The target is the proteolytic subunit of the ATP-dependent Clp protease from Eubacteriales, part of a bacterial machine that degrades proteins. The site combines lysine-rich helical surface with loops that expose a proline, glycines and backbone groups available for hydrogen bonding.

Here is the target: MLLAQRKIFLTDTITTQSANLILQQLLYLESEDNREPIQLIINSPGGAVDAGLMLYDQIKGMETPIKMYCTELAASMAAIILASGKPGNRFILEHSKVMIHEPLISPSDGGVCGSATSIQKTAQSIMETKNILTKLLAKDTGRSVKEIEQAIVYDNLMNAKEAVDFGICDIIVNRI

And here is our starting design, a 75-residue minibinder: SFAALLERYADADPAALAYGRVLARHAERHGMERESERLFLAFVRAARRGDDERLERLERRFERLLDRWQEEDEQ

Every structure and binding effect we discuss is computed, and none is measured. Residues numbered above 75 belong to the target, as does Lys60.

Two binder helices make the starting interface. On helix 2, Ala18 and Tyr19 rest against target Pro87, while Arg25, His26 and Arg29 hydrogen-bond to the backbone around Gly142. On helix 4, Glu59 and Asp67 form salt bridges with target Lys86 and Lys139, and Gln70 and Glu74 lie against Lys135.

## Mutant 1

If we made Tyr19Ile + Gln70Asp, binding would probably be severely compromised. The edits remove an aromatic ring from target Pro87 and shorten the side chain beside Lys135. The mutant cannot be placed reliably on the target, so we have no new contacts to interpret.

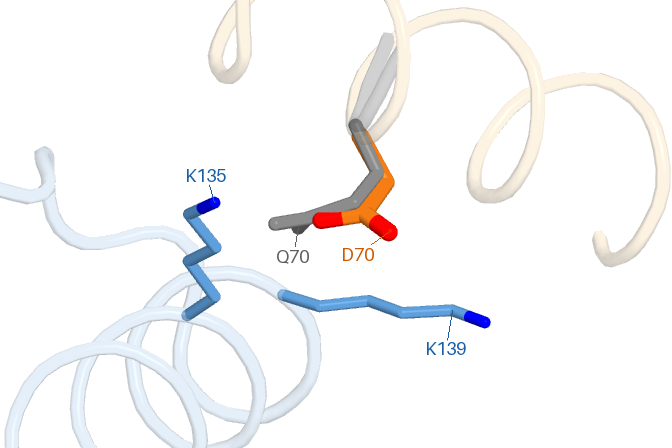
Gln70Asp is overlaid on the earlier pose near Lys135 and Lys139, with the old side chain gray, the new one orange and target residues blue. In every panel, a dashed line is a polar contact in that particular model; the discussion ignores those that don't recur across predictions.

## Mutant 2

The Ala15Val + Asp73Glu mutant is predicted to gain affinity over the start. On helix 2, alanine only grazes the target, whereas valine settles against Gly88. On helix 4, the longer glutamate just reaches Ser144 and Val145, where aspartate has no lasting contact. Extra reach may help at either position, and we carry both edits forward.

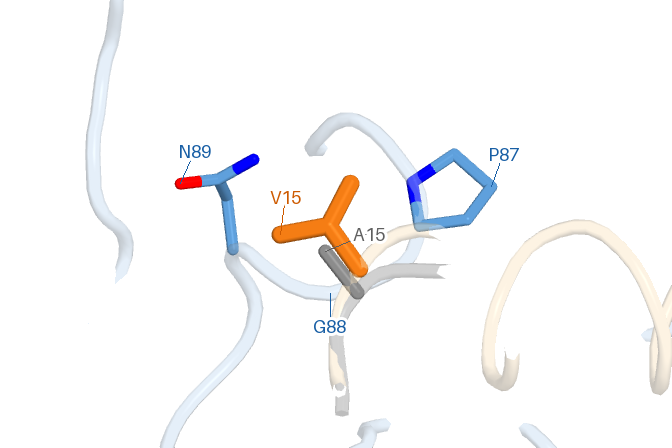
Ala15Val appears beside target Pro87, Gly88 and Asn89.

## Mutant 3

With Tyr19His + Arg25Lys + Gln70Glu + Glu74Ile built in, the target is expected to find the binder a looser partner. His19 still meets target Pro87, but Lys25 bonds to the backbone of Asp165 in place of Thr141. Glu70 only skims Lys135, and Ile74 cannot keep the salt bridge that Glu74 now makes to it. Any of these changes could contribute.

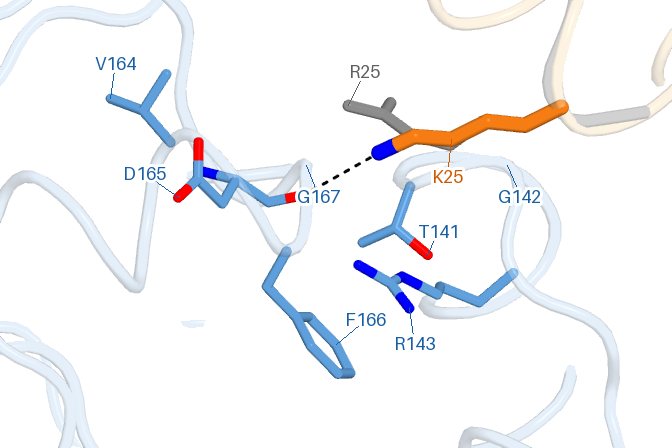
Arg25Lys is shown among target Thr141, Gly142, Arg143 and Asp165.

## Mutant 4

For Val22Asn + Arg25Ser, the computed outcome against the best design so far is a loss. Position 22, on helix 2, trades packing against target Pro87 for glancing contacts, and the short Ser25 gives up the bond to Thr141. Binder His26 and Arg29 lose their backbone bonds too, suggesting that the whole hold on this loop loosens.

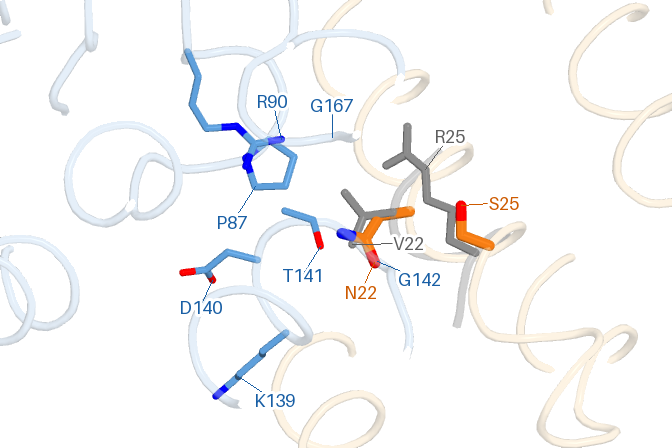
Arg25Ser and Val22Asn appear with target Pro87, Asp140, Thr141 and Gly142.

## Mutant 5

Were we to make Phe62Trp + Glu74Lys, predicted binding would suffer badly. Either ring at position 62, on helix 4, contacts target Pro87. Lys74, however, replaces a salt bridge to Lys135 with two neighboring positive charges. Repulsion is a plausible cause, though the larger ring may share the blame, and binder His26 and Arg29 again lose their backbone bonds.

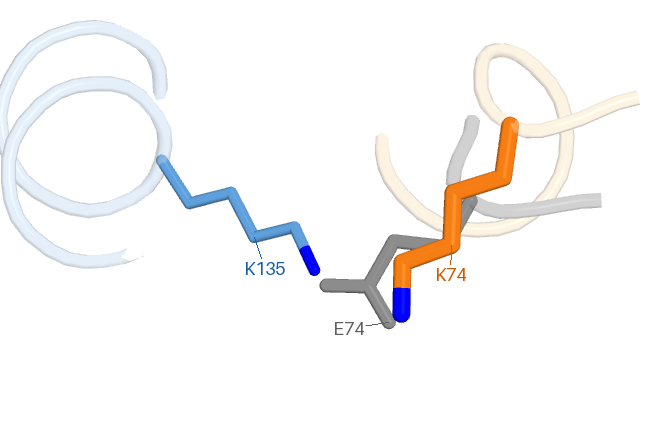
Glu74Lys is drawn next to target Lys135.

## Mutant 6

The Glu59Lys + Glu63Tyr mutant is predicted to lose much of its affinity. In the best design so far, these helix 4 glutamates pair with target Lys86 and Lys139, respectively. Lys59 finds no stable partner and Tyr63 merely brushes Lys86 and Pro87, so the missing salt bridges likely matter.

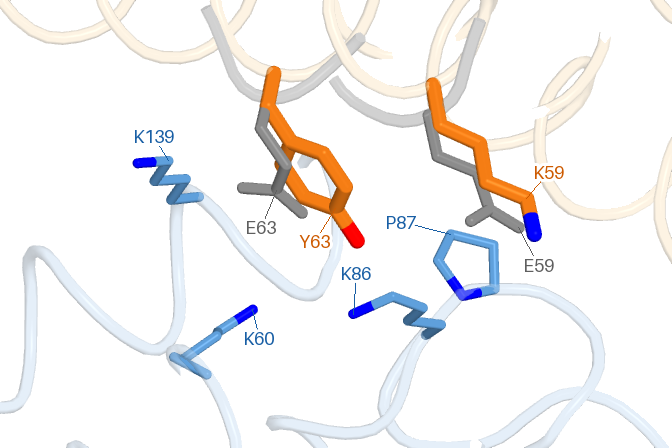
Glu63Tyr and Glu59Lys appear with target Lys60, Lys86, Pro87 and Lys139.

## Mutant 7

If Gln70Val is engineered in, the target is expected to find the binder a tighter partner. Glutamine lies against target Lys135 alone, while valine nestles among Lys135, Ala138 and Lys139. Remember that lysine has a long hydrocarbon stem, which may explain why a small hydrophobic residue suits this patch. Elsewhere, binder His26 shifts its backbone bond to Ala138, and Glu63 gains a salt bridge to target Lys60. We keep the edit.

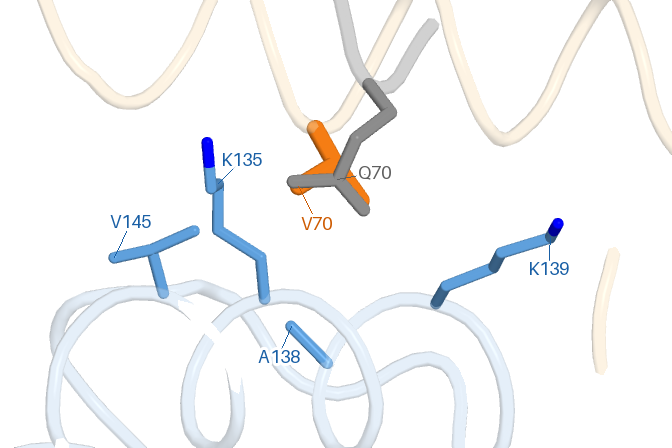
Gln70Val is shown with target Lys135, Ala138, Lys139 and Val145.

## Mutant 8

For Arg29Pro + Glu59Met + Glu63Ile + Glu71Leu, the modelled outcome is a large loss. No dependable bound structure emerges, so we can only reason from what is removed: Arg29's bond to target Gly142, salt bridges to Lys60, Lys86 and Lys139, and Glu71's faint contact with Lys135. Proline may also distort helix 2.

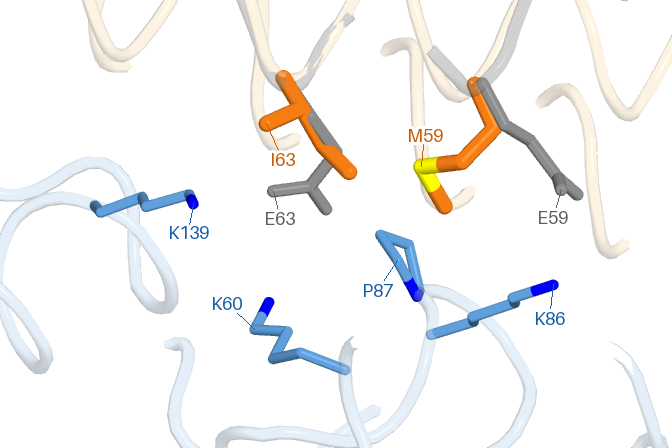
Glu63Ile and Glu59Met are overlaid on the earlier pose, near target Lys60, Lys86, Pro87 and Lys139.

## Mutant 9

If we made Tyr19Gly + Arg29Lys + Glu59Leu + Glu73Asp, binding would probably be far weaker. The original residues engage target Pro87, Gly142, Lys86 and Val145, respectively, with Glu73 by now bonding to Val145's backbone. Disturbing them all may be too much, but the mutant's placement is too uncertain to tell us which matters most.

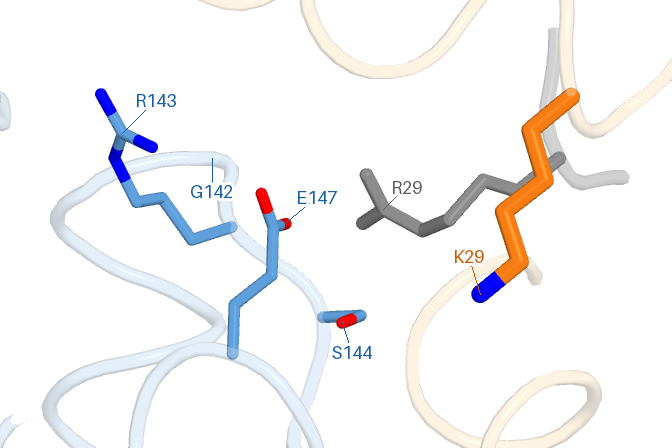
Arg29Lys appears beside target Gly142, Arg143, Ser144 and Glu147.

## Mutant 10

The Ala24Glu + His26Tyr + Val70Gln + Glu74Ala mutant is predicted to lose affinity sharply. Position 24 stays out of contact, and Tyr26 still meets target Gly142 but lacks histidine's bond to Ala138. Gln70 exchanges valine's broad packing for a backbone bond to Lys135, and Ala74 lets go of that lysine. Undoing the helpful valine probably explains part of the drop.

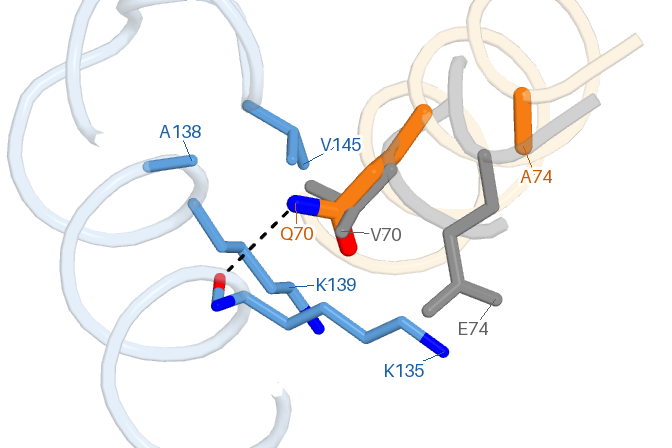
Val70Gln and Glu74Ala are shown with target Lys135, Ala138, Lys139 and Val145.

## Mutant 11

With His26Tyr + Glu63Arg, we expect the target to find the binder a much looser partner. Tyr26 keeps the backbone bond to target Ala138 and adds one to Lys139. Arg63, though, forfeits the salt bridges to Lys60 and Lys139. The charge reversal is the obvious suspect, but we cannot clear the tyrosine.

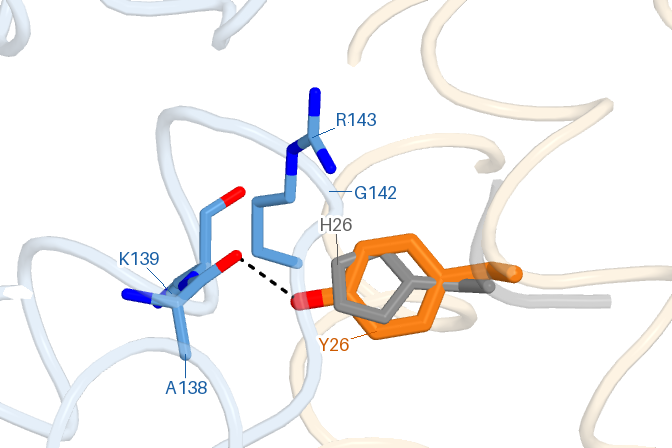
His26Tyr is drawn beside target Ala138, Lys139, Gly142 and Arg143.

## Mutant 12

For Val15Ser + Val22Gln + Leu66Val + Glu74Ala, the computed outcome against the best design so far is a gain. Ser15 swaps packing against target Gly88 for a hydrogen bond to Pro87's backbone, and Gln22 turns marginal contacts into a bond to Asp140's backbone. Val66 stays against Lys139, and Ala74 touches Lys135 without a salt bridge, while binder Glu71 closes in on that lysine. The new bonds may outweigh the loss of His26's backbone bond and Phe62's packing. All four edits go forward.

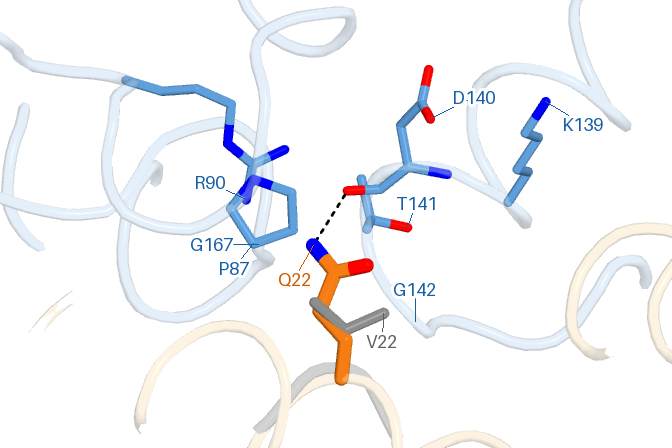
Val22Gln appears among target Pro87, Arg90, Lys139, Asp140 and Gly142.

## Mutant 13

If Tyr19Trp + His26Leu + Arg29Met + Glu63Trp were made, predicted binding would fall steeply. The tryptophans do meet target Pro87 and Lys139. But Leu26 scarcely reaches Gly142, and Met29 leans on Arg143 in place of bonding to Gly142. Binder Ser15 loses its bond too, suggesting that hydrophobic bulk is a poor substitute for these polar contacts.

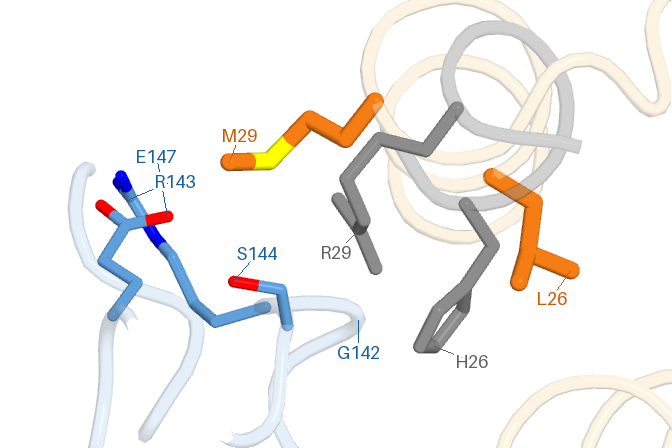
Arg29Met and His26Leu are shown near target Gly142, Arg143 and Ser144, with the old binder overlaid on the new pose.

## Mutant 14

The Asp13Asn + His26Tyr mutant is expected to lose affinity. Position 13, in a binder loop, has no lasting target contact either way. Tyr26 stays against target Gly142 and even adds backbone bonds to Ala138 and Lys139, so the contacts do not explain this result.

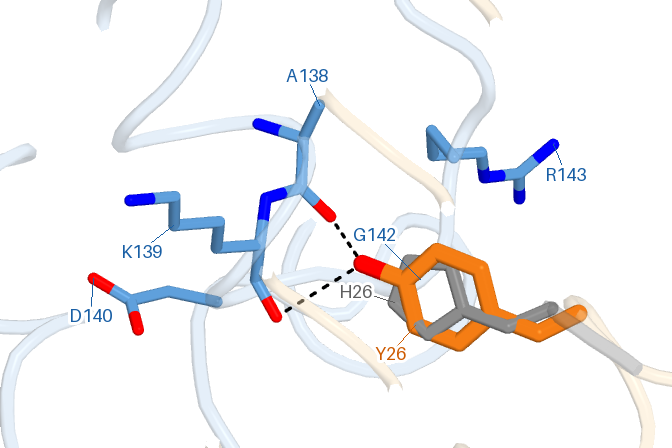
His26Tyr appears with target Ala138, Lys139, Asp140 and Gly142.

## Mutant 15

If His26Phe is engineered in, the target is predicted to find the binder an essentially unchanged partner. Both rings rest on target Gly142, which suggests that histidine's polar atoms add little at this stage. With no clear gain, we keep His26.

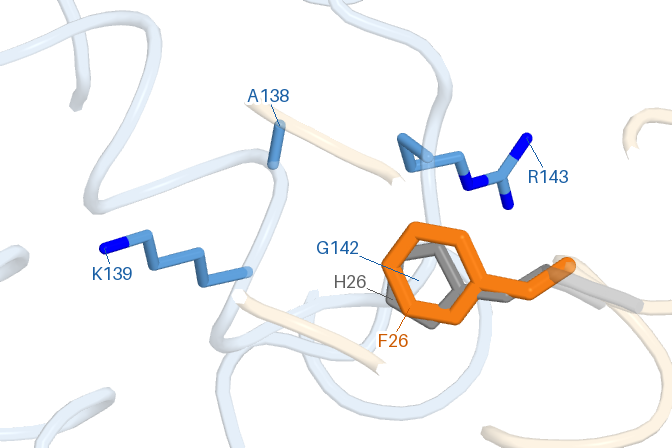
His26Phe is shown beside target Ala138, Lys139, Gly142 and Arg143.

## Mutant 16

For Tyr19Leu + His26Val + Glu59Ser + Val66Leu, the modelled outcome is a heavy loss. Val26 and Leu66 preserve the contacts with target Gly142 and Lys139. The likelier trouble lies at the other loop, where Leu19 hardly reaches Pro87, Ser59 drops the salt bridge to Lys86, and binder Ser15 loses its backbone bond.

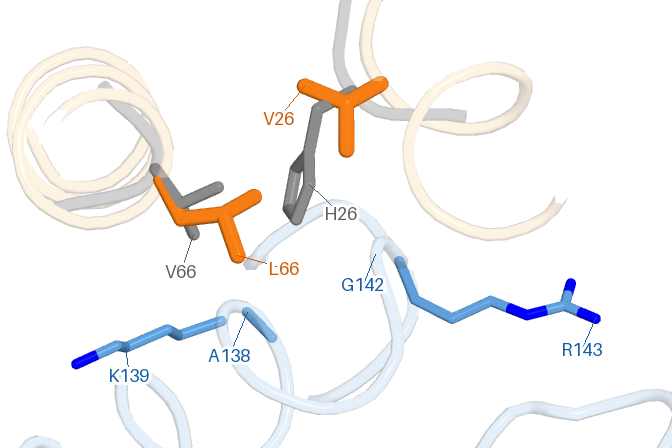
His26Val and Val66Leu appear with target Ala138, Lys139, Gly142 and Arg143.

## Mutant 17

If we made Ser15Thr + Val70Trp, binding would probably be greatly weakened. Thr15 touches target Gly88 but lacks serine's bond to Pro87. Trp70 contacts Val145 in place of Lys135, and binder Glu71 loses its salt bridge to that lysine. New contacts near target Asp170 suggest that the binder shifts, perhaps to accommodate the bulky ring.

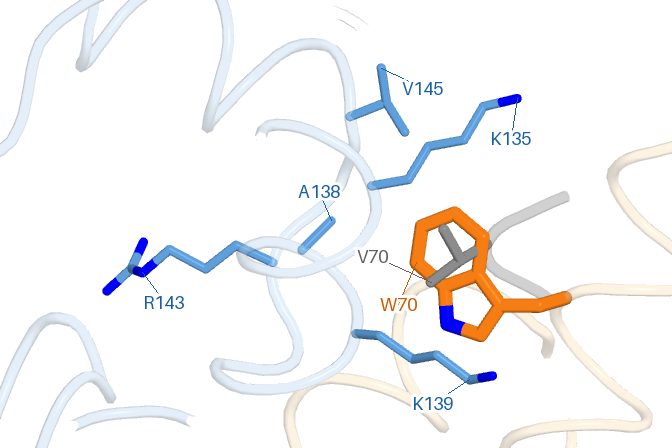
Val70Trp is drawn among target Lys135, Ala138, Lys139 and Val145.

## What the target wants

The best design overall is mutant 12, predicted to bind far better than the start, with a confidently modelled interface. It carries Ala15Ser + Val22Gln + Leu66Val + Gln70Val + Asp73Glu + Glu74Ala.

Here is its sequence: SFAALLERYADADPSALAYGRQLARHAERHGMERESERLFLAFVRAARRGDDERLERLERRFERLVDRWVEEEAQ

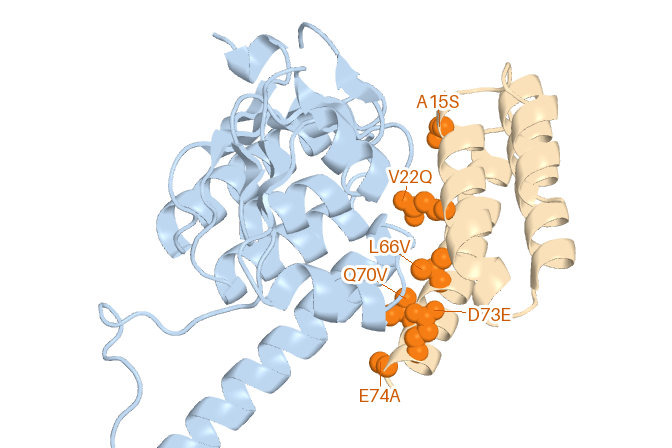
The final complex shows the target in pale blue and the binder in pale orange, with side chains that differ from the start as orange spheres.

On binder helix 2, the predictions favor side chains that hydrogen-bond to the target's backbone: Ser15 to Pro87, Gln22 to Asp140, Arg25 to Thr141 and Asp165, and Arg29 to Gly142. Ala18 and Tyr19 cover Pro87, and either histidine or phenylalanine serves at position 26.

On helix 4, they favor compact hydrophobic residues against the target's lysines, most clearly Val70, accompanied by Val66 and Ala74. Around these, acids meet the charges, Glu59 with Lys86, Asp67 with Lys139 and Glu71 with Lys135, while Glu73 reaches Val145's backbone.

They disfavor mutants that remove the acids at binder positions 59 and 63, replace Tyr19, Arg25 or Arg29, or introduce Tyr26, Trp70 or Lys74. Those warnings all come from combined edits, so the blame on any one residue remains an inference. The pattern the predictions reward is polar reach toward the backbone, small hydrophobic groups against the lysine stems and negative charge at their tips.